Engineer: How does a small helical binder cover a surface where greasy leucines lie among charged side chains and exposed backbone groups? That is the problem posed by our target, a CesT family type III secretion chaperone from Succinatimonas.

The target sequence is: MSTDNGNISNIVESVANALDLDIEWKDSLSGTIDLYGVPLVFSFEQGTLFFKSSLGTPPDEMFENAKFWRLLMEQNNFYCRLAGASLGYDAENGIISFQWAWPLVDINAARLENMLLNYSKGLEHMQTLVHQGVQEQHNEAQSFAEASLIRV

The starting minibinder, 78 residues long, is: MSEEEYKKRIDRLLMLRKKIYKRMIEGGEDFDFEDVKESVEDFVKNKGLDEEGEKQLKEVKSLKNMDEILEFLKKILS

Structure prediction before any mutation:
Amino acid sequence: MSTDNGNISNIVESVANALDLDIEWKDSLSGTIDLYGVPLVFSFEQGTLFFKSSLGTPPDEMFENAKFWRLLMEQNNFYCRLAGASLGYDAENGIISFQWAWPLVDINAARLENMLLNYSKGLEHMQTLVHQGVQEQHNEAQSFAEASLIRV
Amino acid sequence: MSEEEYKKRIDRLLMLRKKIYKRMIEGGEDFDFEDVKESVEDFVKNKGLDEEGEKQLKEVKSLKNMDEILEFLKKILS
């Protein structure tokens, strides 16, 4: 039995109400859930629920850092705990995205809450990796300036 | 994102997870054992697997029913 599109909207609304989350609906199958100030863009397409959030725009130095990109690709290469989670680069907007796709078989409110739990943990993990990469780049530049040459 | 914005985002994501766990504790009969157990295993793994985390993961894997999971959650969320 396939999941009913109307059923998905009711489940999303029920969970958001239970967790005091605001939803800005774009249409009956897509919108943005506000996770207390952290946007989660969702859409339901062809039996799959998609989540997406921005991890932000890394500084130009990070885009030139091959070690950083290898780390991100390693996250995509391993089967992650969130099955279907992935990283993307949105070149049009210049952001790194965290994305999750969940083919829906027998969804209910409890499973959606569990999905949000895992999504938020994955998002936190990846946000921390991106943020740590920025901090490491800053610390290396600062240490170099202190040890040898003045940098502009 | 600034350090301030980063910390704020982390705090908000943690707040979400705490609310979900609180609902699991308060309404345990409304949640499926296998789904909750998998979620708690993932939470423990994603905290980091230092010595305490590895001990907690072994404990979670040995849980056999919802009552045991809820007692475990009360312990780690307190």

Analyst: Every structure and outcome here comes from computation, and none from measurement. The binder's first helix lies along the site, running from target H131 past V38 and Y36 to L19 and E113. Each round mutates the binder and is compared with the parent, the best design so far.

Engineer: Is predicted binding diminished in the variant with S2K, M15I and K19I?

Analyst: Yes, predicted binding is greatly diminished. In the parent, binder S2 grazes target H131, while binder M15 and K19 rest against target Y36. The variant has no reliable placement on the target. Two beta-branched isoleucines might strain the helix, but the three mutations cannot be judged separately.

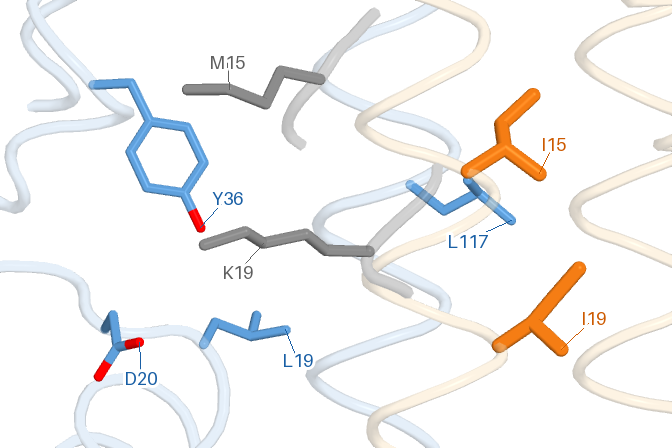
Binder K19I and M15I are overlaid on the parent's pose, with old side chains gray, new ones orange, and target L19, D20, Y36 and L117 blue. The close-ups each come from a single predicted structure, whose polar contacts are dashed; the text goes by what most predictions agree on, which may be fewer bonds.

Engineer: If M15K were adopted, would it be worth keeping for binding?

Analyst: Not especially; predicted binding barely changes, so the parent stays. Lysine leans on target Y36 as methionine does, probably using the hydrocarbon stretch beneath its charged tip.

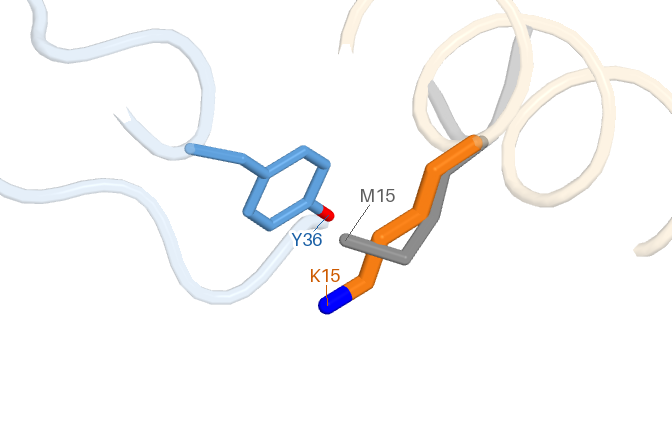
Binder M15K is shown beside target Y36.

Engineer: Quick question: does R12F make the binder bind better?

Analyst: No, it is predicted to bind far worse. Binder R12 lies across target Y36, G37 and V38 and hydrogen bonds to the Y36 backbone. With phenylalanine, no dependable complex emerges. Its ring cannot donate that hydrogen bond, which may be the trouble.

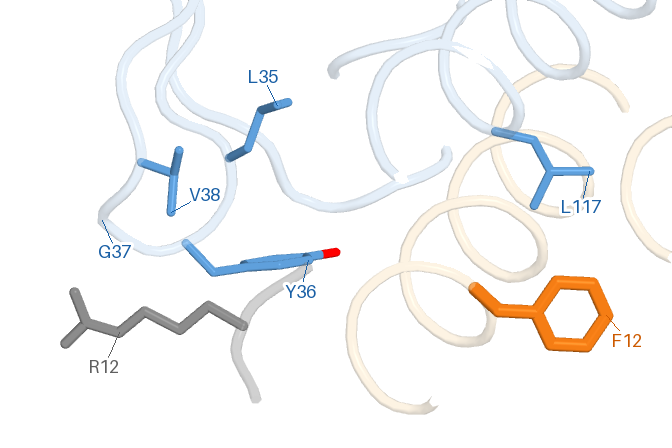
Binder R12F is overlaid on the parent's pose near target L35, Y36, G37 and V38.

Engineer: Which direction does binding move with R12Q, R23A and N46Q?

Analyst: Sharply downward in the prediction, leaving the binder's position uncertain. Glutamine has less reach than binder R12, and alanine cannot keep the salt bridge from binder R23 to target E113. Binder N46 has no stable contact to lose. Either arginine replacement could contribute.

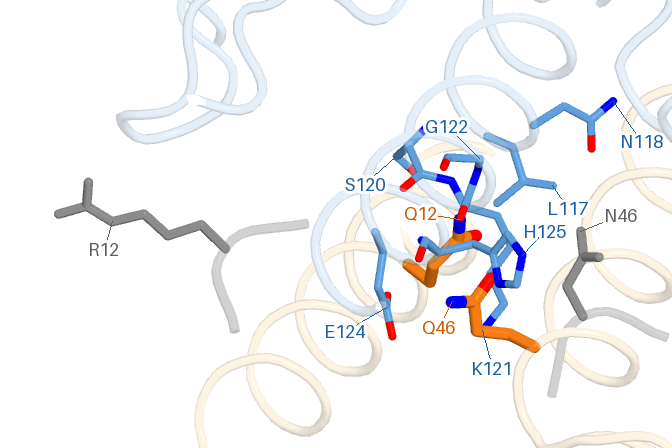
Binder R12Q and N46Q are overlaid on the parent's pose, with target residues including K121, E124 and H125.

Engineer: Is binding diminished in the R12W variant?

Analyst: Yes, modelled binding is greatly diminished, with no trustworthy bound arrangement. Tryptophan has a hydrogen bond donor, but it is fixed in a bulky ring and presumably cannot meet the target Y36 backbone as flexible arginine does.

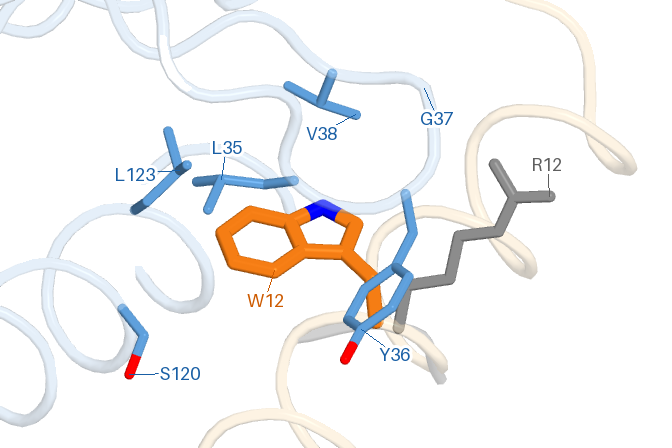
Binder R12W is shown with target L35, Y36, G37 and V38.

Engineer: Would M15E be worth keeping?

Analyst: Not especially; computed binding hardly moves, and methionine stays. Glutamate also rests on target Y36. Since either charge is tolerated, the tip of this side chain probably reaches water.

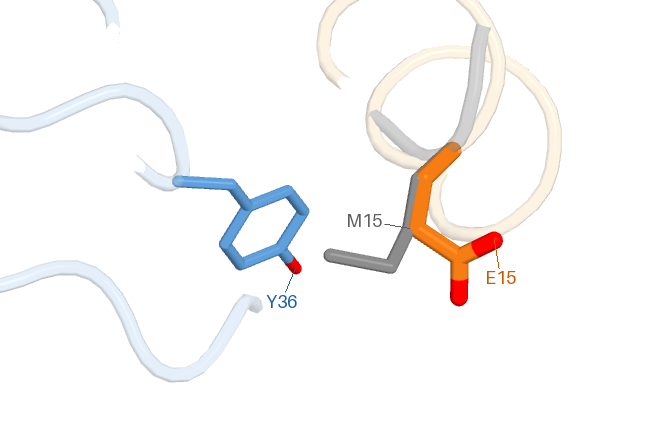
Binder M15E is shown beside target Y36.

Engineer: Do I20L, Y21F and D42R together improve binding?

Analyst: No, predicted binding stays about the same, and none is kept. Binder L20 covers the same target patch as isoleucine: L19, E113, L116 and L117. Binder F21 only brushes target L117, where tyrosine packs against it, and R42 gives up the aspartate's faint touch on target R81. Binder L16 also slips off target L21. These small losses appear tolerable together.

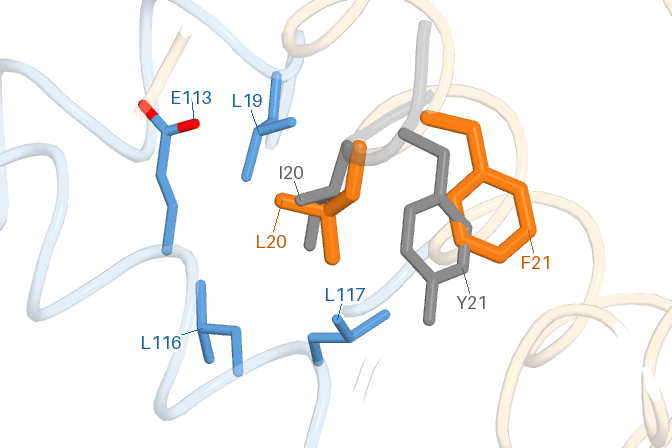
Binder I20L and Y21F are shown with target L19, E113, L116 and L117.

Engineer: Which way does binding move with M15L?

Analyst: Nowhere; the prediction stays flat and the parent stands. Leucine keeps methionine's contact with target Y36, while binder L16 loses target L21. A purely hydrocarbon side chain seems to offer no advantage here.

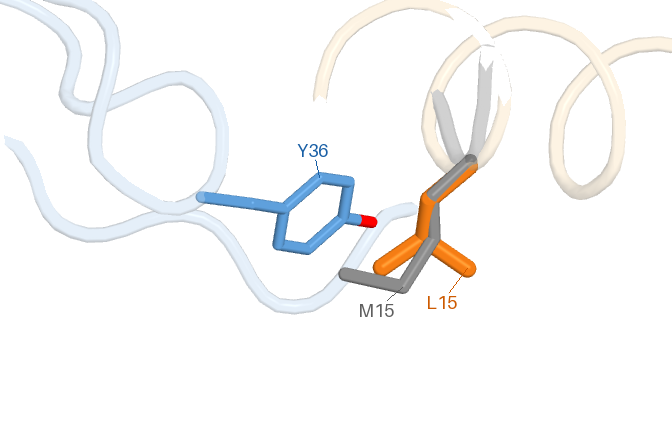
Binder M15L is shown beside target Y36.

Engineer: Is binding diminished with R12L, Y21T and M24S?

Analyst: Yes, severely in the prediction, and the variant cannot be placed reliably. Leucine cannot make arginine's hydrogen bond to the target backbone. The other mutations shrink side chains at target L117, which binder Y21 presses against and M24 skims. Both polar and greasy contacts may suffer.

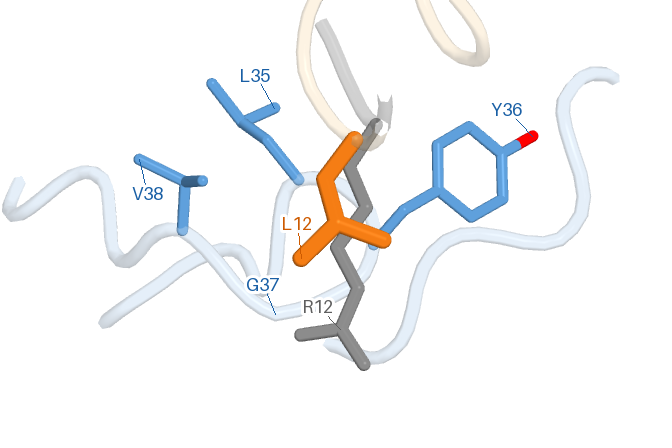
Binder R12L is shown with target L35, Y36, G37 and V38.

Engineer: If Y6F were adopted, would it be worth keeping?

Analyst: Not especially; expected binding barely changes, so tyrosine stays. Phenylalanine still lies against target Q127, T128 and H131 but loses the hydrogen bond to T128. That suggests the hydroxyl adds little, perhaps because water is an equally good partner.

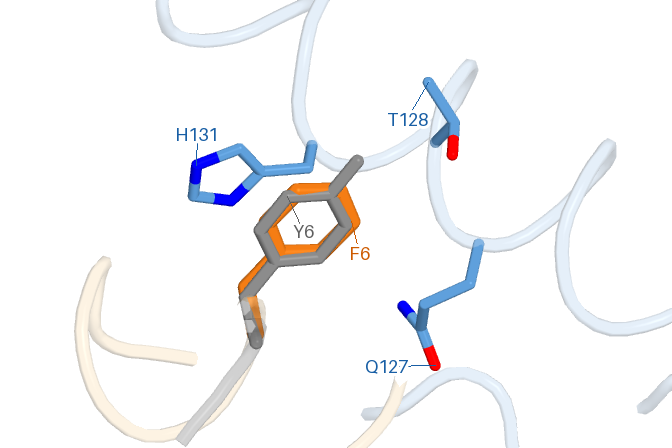
Binder Y6F is shown with target Q127, T128 and H131.

Engineer: Do I10H, R12I and L16F make it bind better?

Analyst: No, it is predicted to bind far worse, with no credible docked structure. In the parent, binder I10 meets target E124, and binder L16 nestles among target L21, L35 and Y36. Phenylalanine might crowd that spot, but R12 is replaced too, so neither I10H nor L16F is shown to be harmful alone.

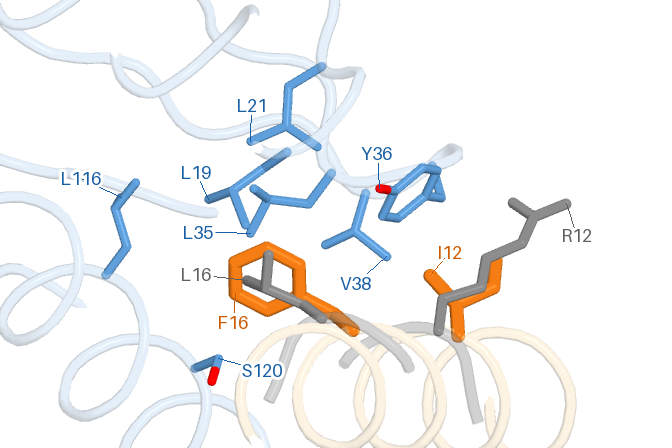
Binder L16F and R12I are shown with target L21, L35, Y36 and V38.

Engineer: Which direction does binding take with Y6L, L13V and R17Q?

Analyst: Steeply downward, as modelled, and the new contacts are too uncertain to read. Binder L13 normally fits among target V38, S120, L123 and E124, while binder R17 hydrogen bonds to target S120 and pairs with E124. Shortening both, removing the charge and losing the Y6 ring could each do damage.

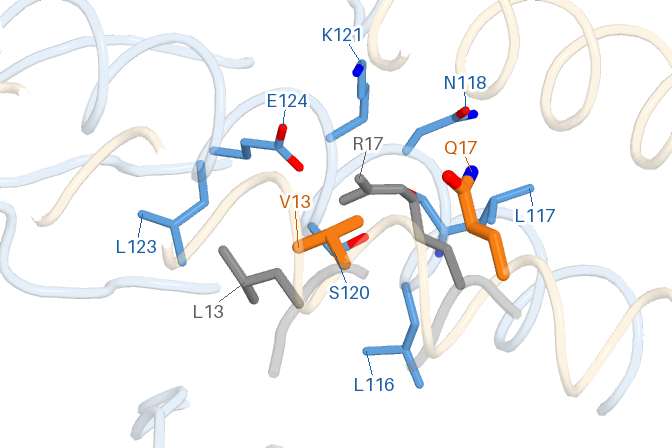
Binder R17Q and L13V are overlaid on the parent's pose near target L117, S120, L123 and E124.

Engineer: Is binding diminished in the variant with Y21F, R23K and F31Y?

Analyst: No; predicted binding is greatly enhanced, and this becomes the parent. Binder F21 stays against target L117. Binder K23 keeps the salt bridge to target E113 and the contact with A18, though here it leaves target L19. In the binder's loop, Y31 retains the ring's packing on target A110 and E113 and adds a hydrogen bond to E113, while binder E29 gains contact with A110. The new hydroxyl is a plausible cause, since carboxylates are strong acceptors, but no variant isolates it.

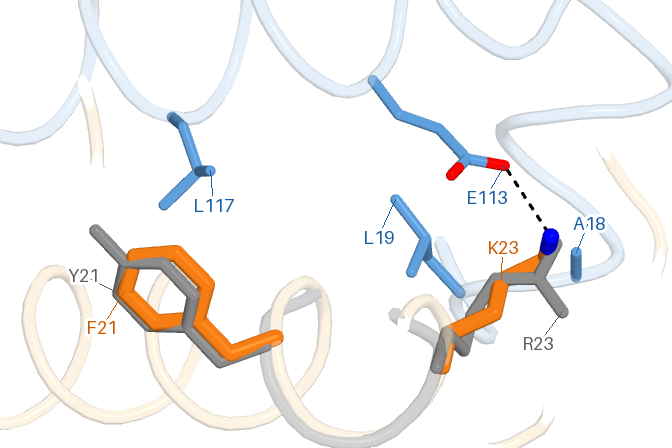
Binder R23K and Y21F are shown with target A18, L19, E113 and L117.

Engineer: Would N46R be worth keeping?

Analyst: Yes, predicted binding improves, and it joins the parent. Asparagine, on the binder's second helix, makes no lasting target contact. Arginine reaches target E124, packing against it and forming a salt bridge, so length and positive charge probably both help. Elsewhere, binder D35 gains contact with target N114, and binder R17 loses a hydrogen bond to target S120.

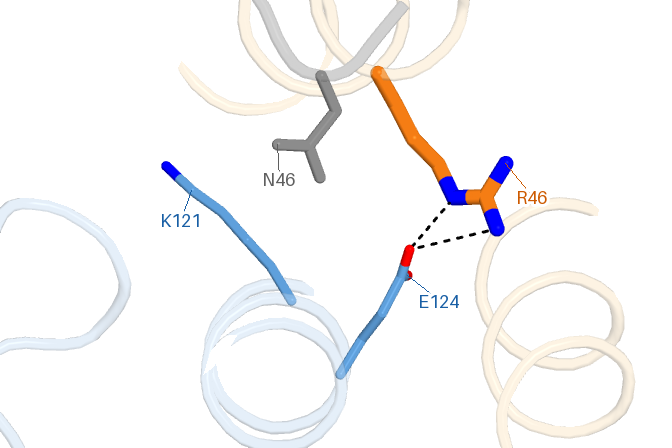
Binder N46R is shown with target K121 and E124.

Engineer: Do E3Q, R12L and R17H improve binding?

Analyst: No, computed binding is far worse, with no convincing placement. In the parent, binder E3 hydrogen bonds to target H131, R12 to the target Y36 backbone, and R17 pairs with target E124. Leucine has no side-chain donor, and histidine is short and mostly neutral, so the arginine losses are likely suspects.

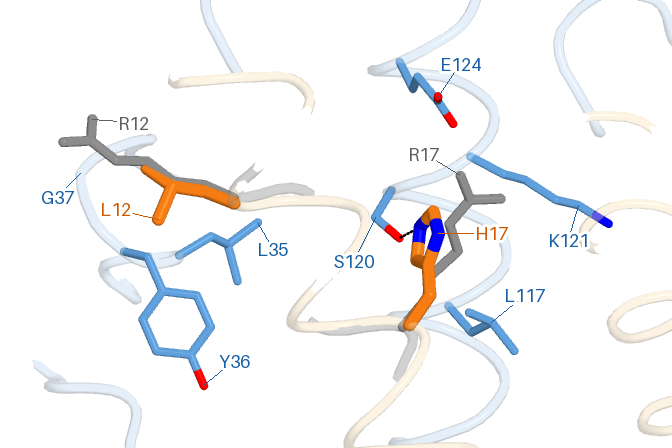
Binder R17H and R12L are shown with target Y36, G37, S120 and E124.

Engineer: Which way does binding move with M15K on the current parent?

Analyst: Nowhere; predicted binding stays level, and methionine remains. Both side chains lie against target Y36, so this position seems just as permissive in the altered binder.

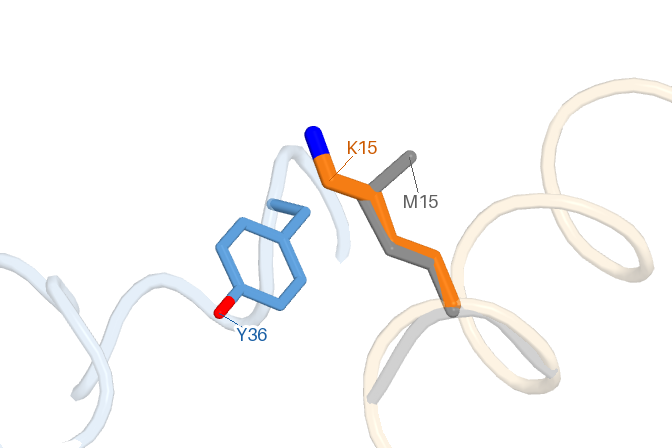
Binder M15K is shown next to target Y36.

Engineer: Is binding diminished with R17M, D30L and L70K?

Analyst: Yes, heavily in the prediction, which gives no reliable complex. Methionine cannot keep the salt bridge from binder R17 to target E124. Binder D30 only grazes target A110, and binder L70 has no persistent target contact, though lysine there might disturb the binder's own fold. This round cannot apportion the loss.

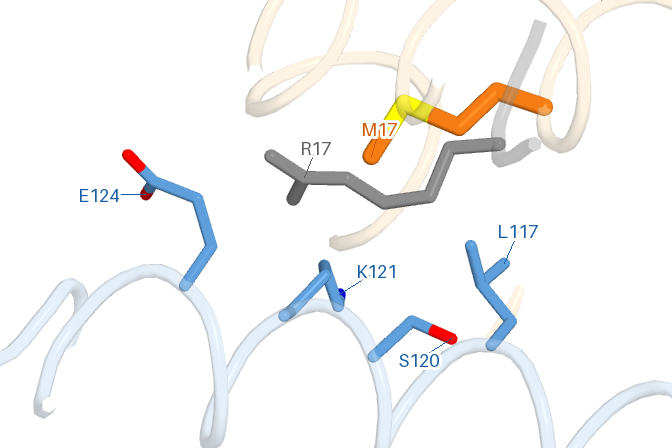
Binder R17M is shown with target L117, S120, K121 and E124.

Engineer: If Y6D, L16A and D42K were adopted, would they be worth keeping?

Analyst: No, predicted binding declines steeply. Binder D6 merely skims target Q127 and H131, where tyrosine packs, and binder A16 keeps target L35 and Y36 but no longer reaches L21. Binder K42 retains target K121 and adds H125. Binder E3 and I10 gain some packing, but hydrogen bonds from E3 to target H131 and from binder R9 to target Q127 disappear. Lost bulk at positions 6 and 16 is a reasonable explanation, though neither change is isolated.

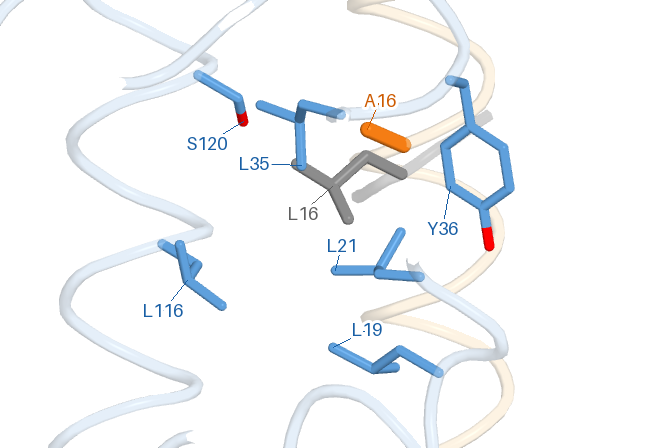
Binder L16A is shown with target L19, L21, L35 and Y36.

Engineer: Does R17M alone make it bind better?

Analyst: No, it is predicted to bind far worse. Methionine still lies along target L117 and K121 but loses S120 and the salt bridge to E124. Contacts also shift near the binder's amino terminus, where M1 and Y6 leave target Q127 and E3 loses its hydrogen bond to target H131. A greasy chain apparently cannot replace arginine's charged end, even with binder R46 present.

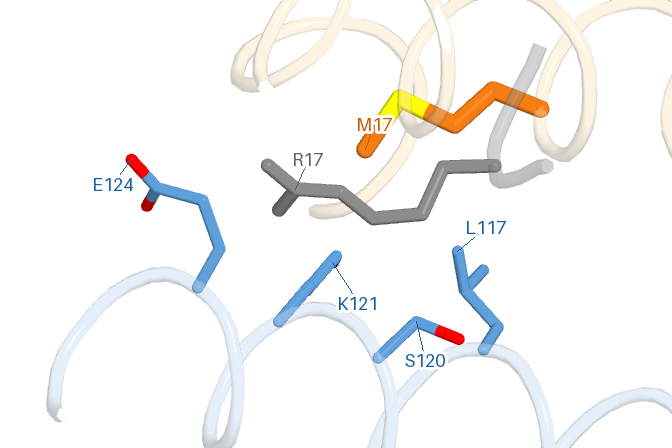
Binder R17M is shown among target L117, S120, K121 and E124.

Engineer: Which design comes out best overall?

Analyst: The one carrying Y21F, R23K, F31Y and N46R. It is predicted to bind far better than the start, and its interface is modelled with confidence.

Its sequence is: MSEEEYKKRIDRLLMLRKKIFKKMIEGGEDYDFEDVKESVEDFVKRKGLDEEGEKQLKEVKSLKNMDEILEFLKKILS

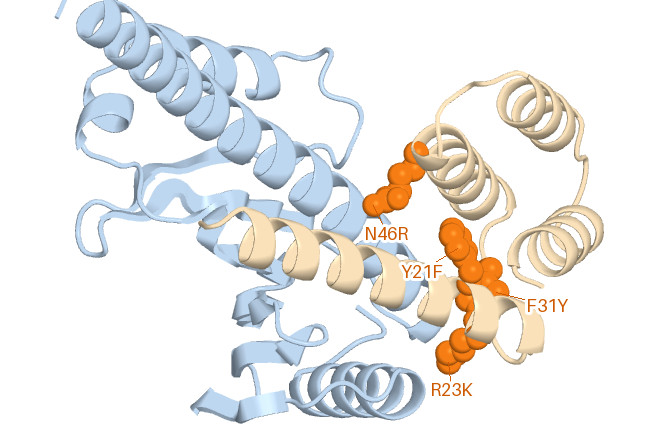
The whole final complex shows the target in pale blue and the binder in pale orange, with side chains that differ from the start as orange spheres.

Engineer: What does this target want from a binder?

Analyst: The predictions most clearly favor arginine at binder positions 12 and 17, the former reaching the target Y36 backbone and the latter pairing with target E124. Single replacements at either are very costly. They also favor arginine at binder position 46, approaching E124 from the second helix. Around target E113 and L117, they favor binder F21, K23 and Y31 as a set, supplying a ring, a positive charge and a hydrogen bond donor.

The favored design keeps substantial hydrophobic side chains at binder positions 13, 16 and 20, although the evidence there comes only from combined mutations. Binder position 6 accepts tyrosine or phenylalanine, and position 15 accepts leucine or either charge without predicted gain.

The predictions argue against trading the arginines at 12 and 17 for greasy or aromatic residues, and against shrinking several packing residues at once. They favor a helix that covers the target's hydrophobic patches while long, positively charged side chains reach its exposed backbone and glutamates.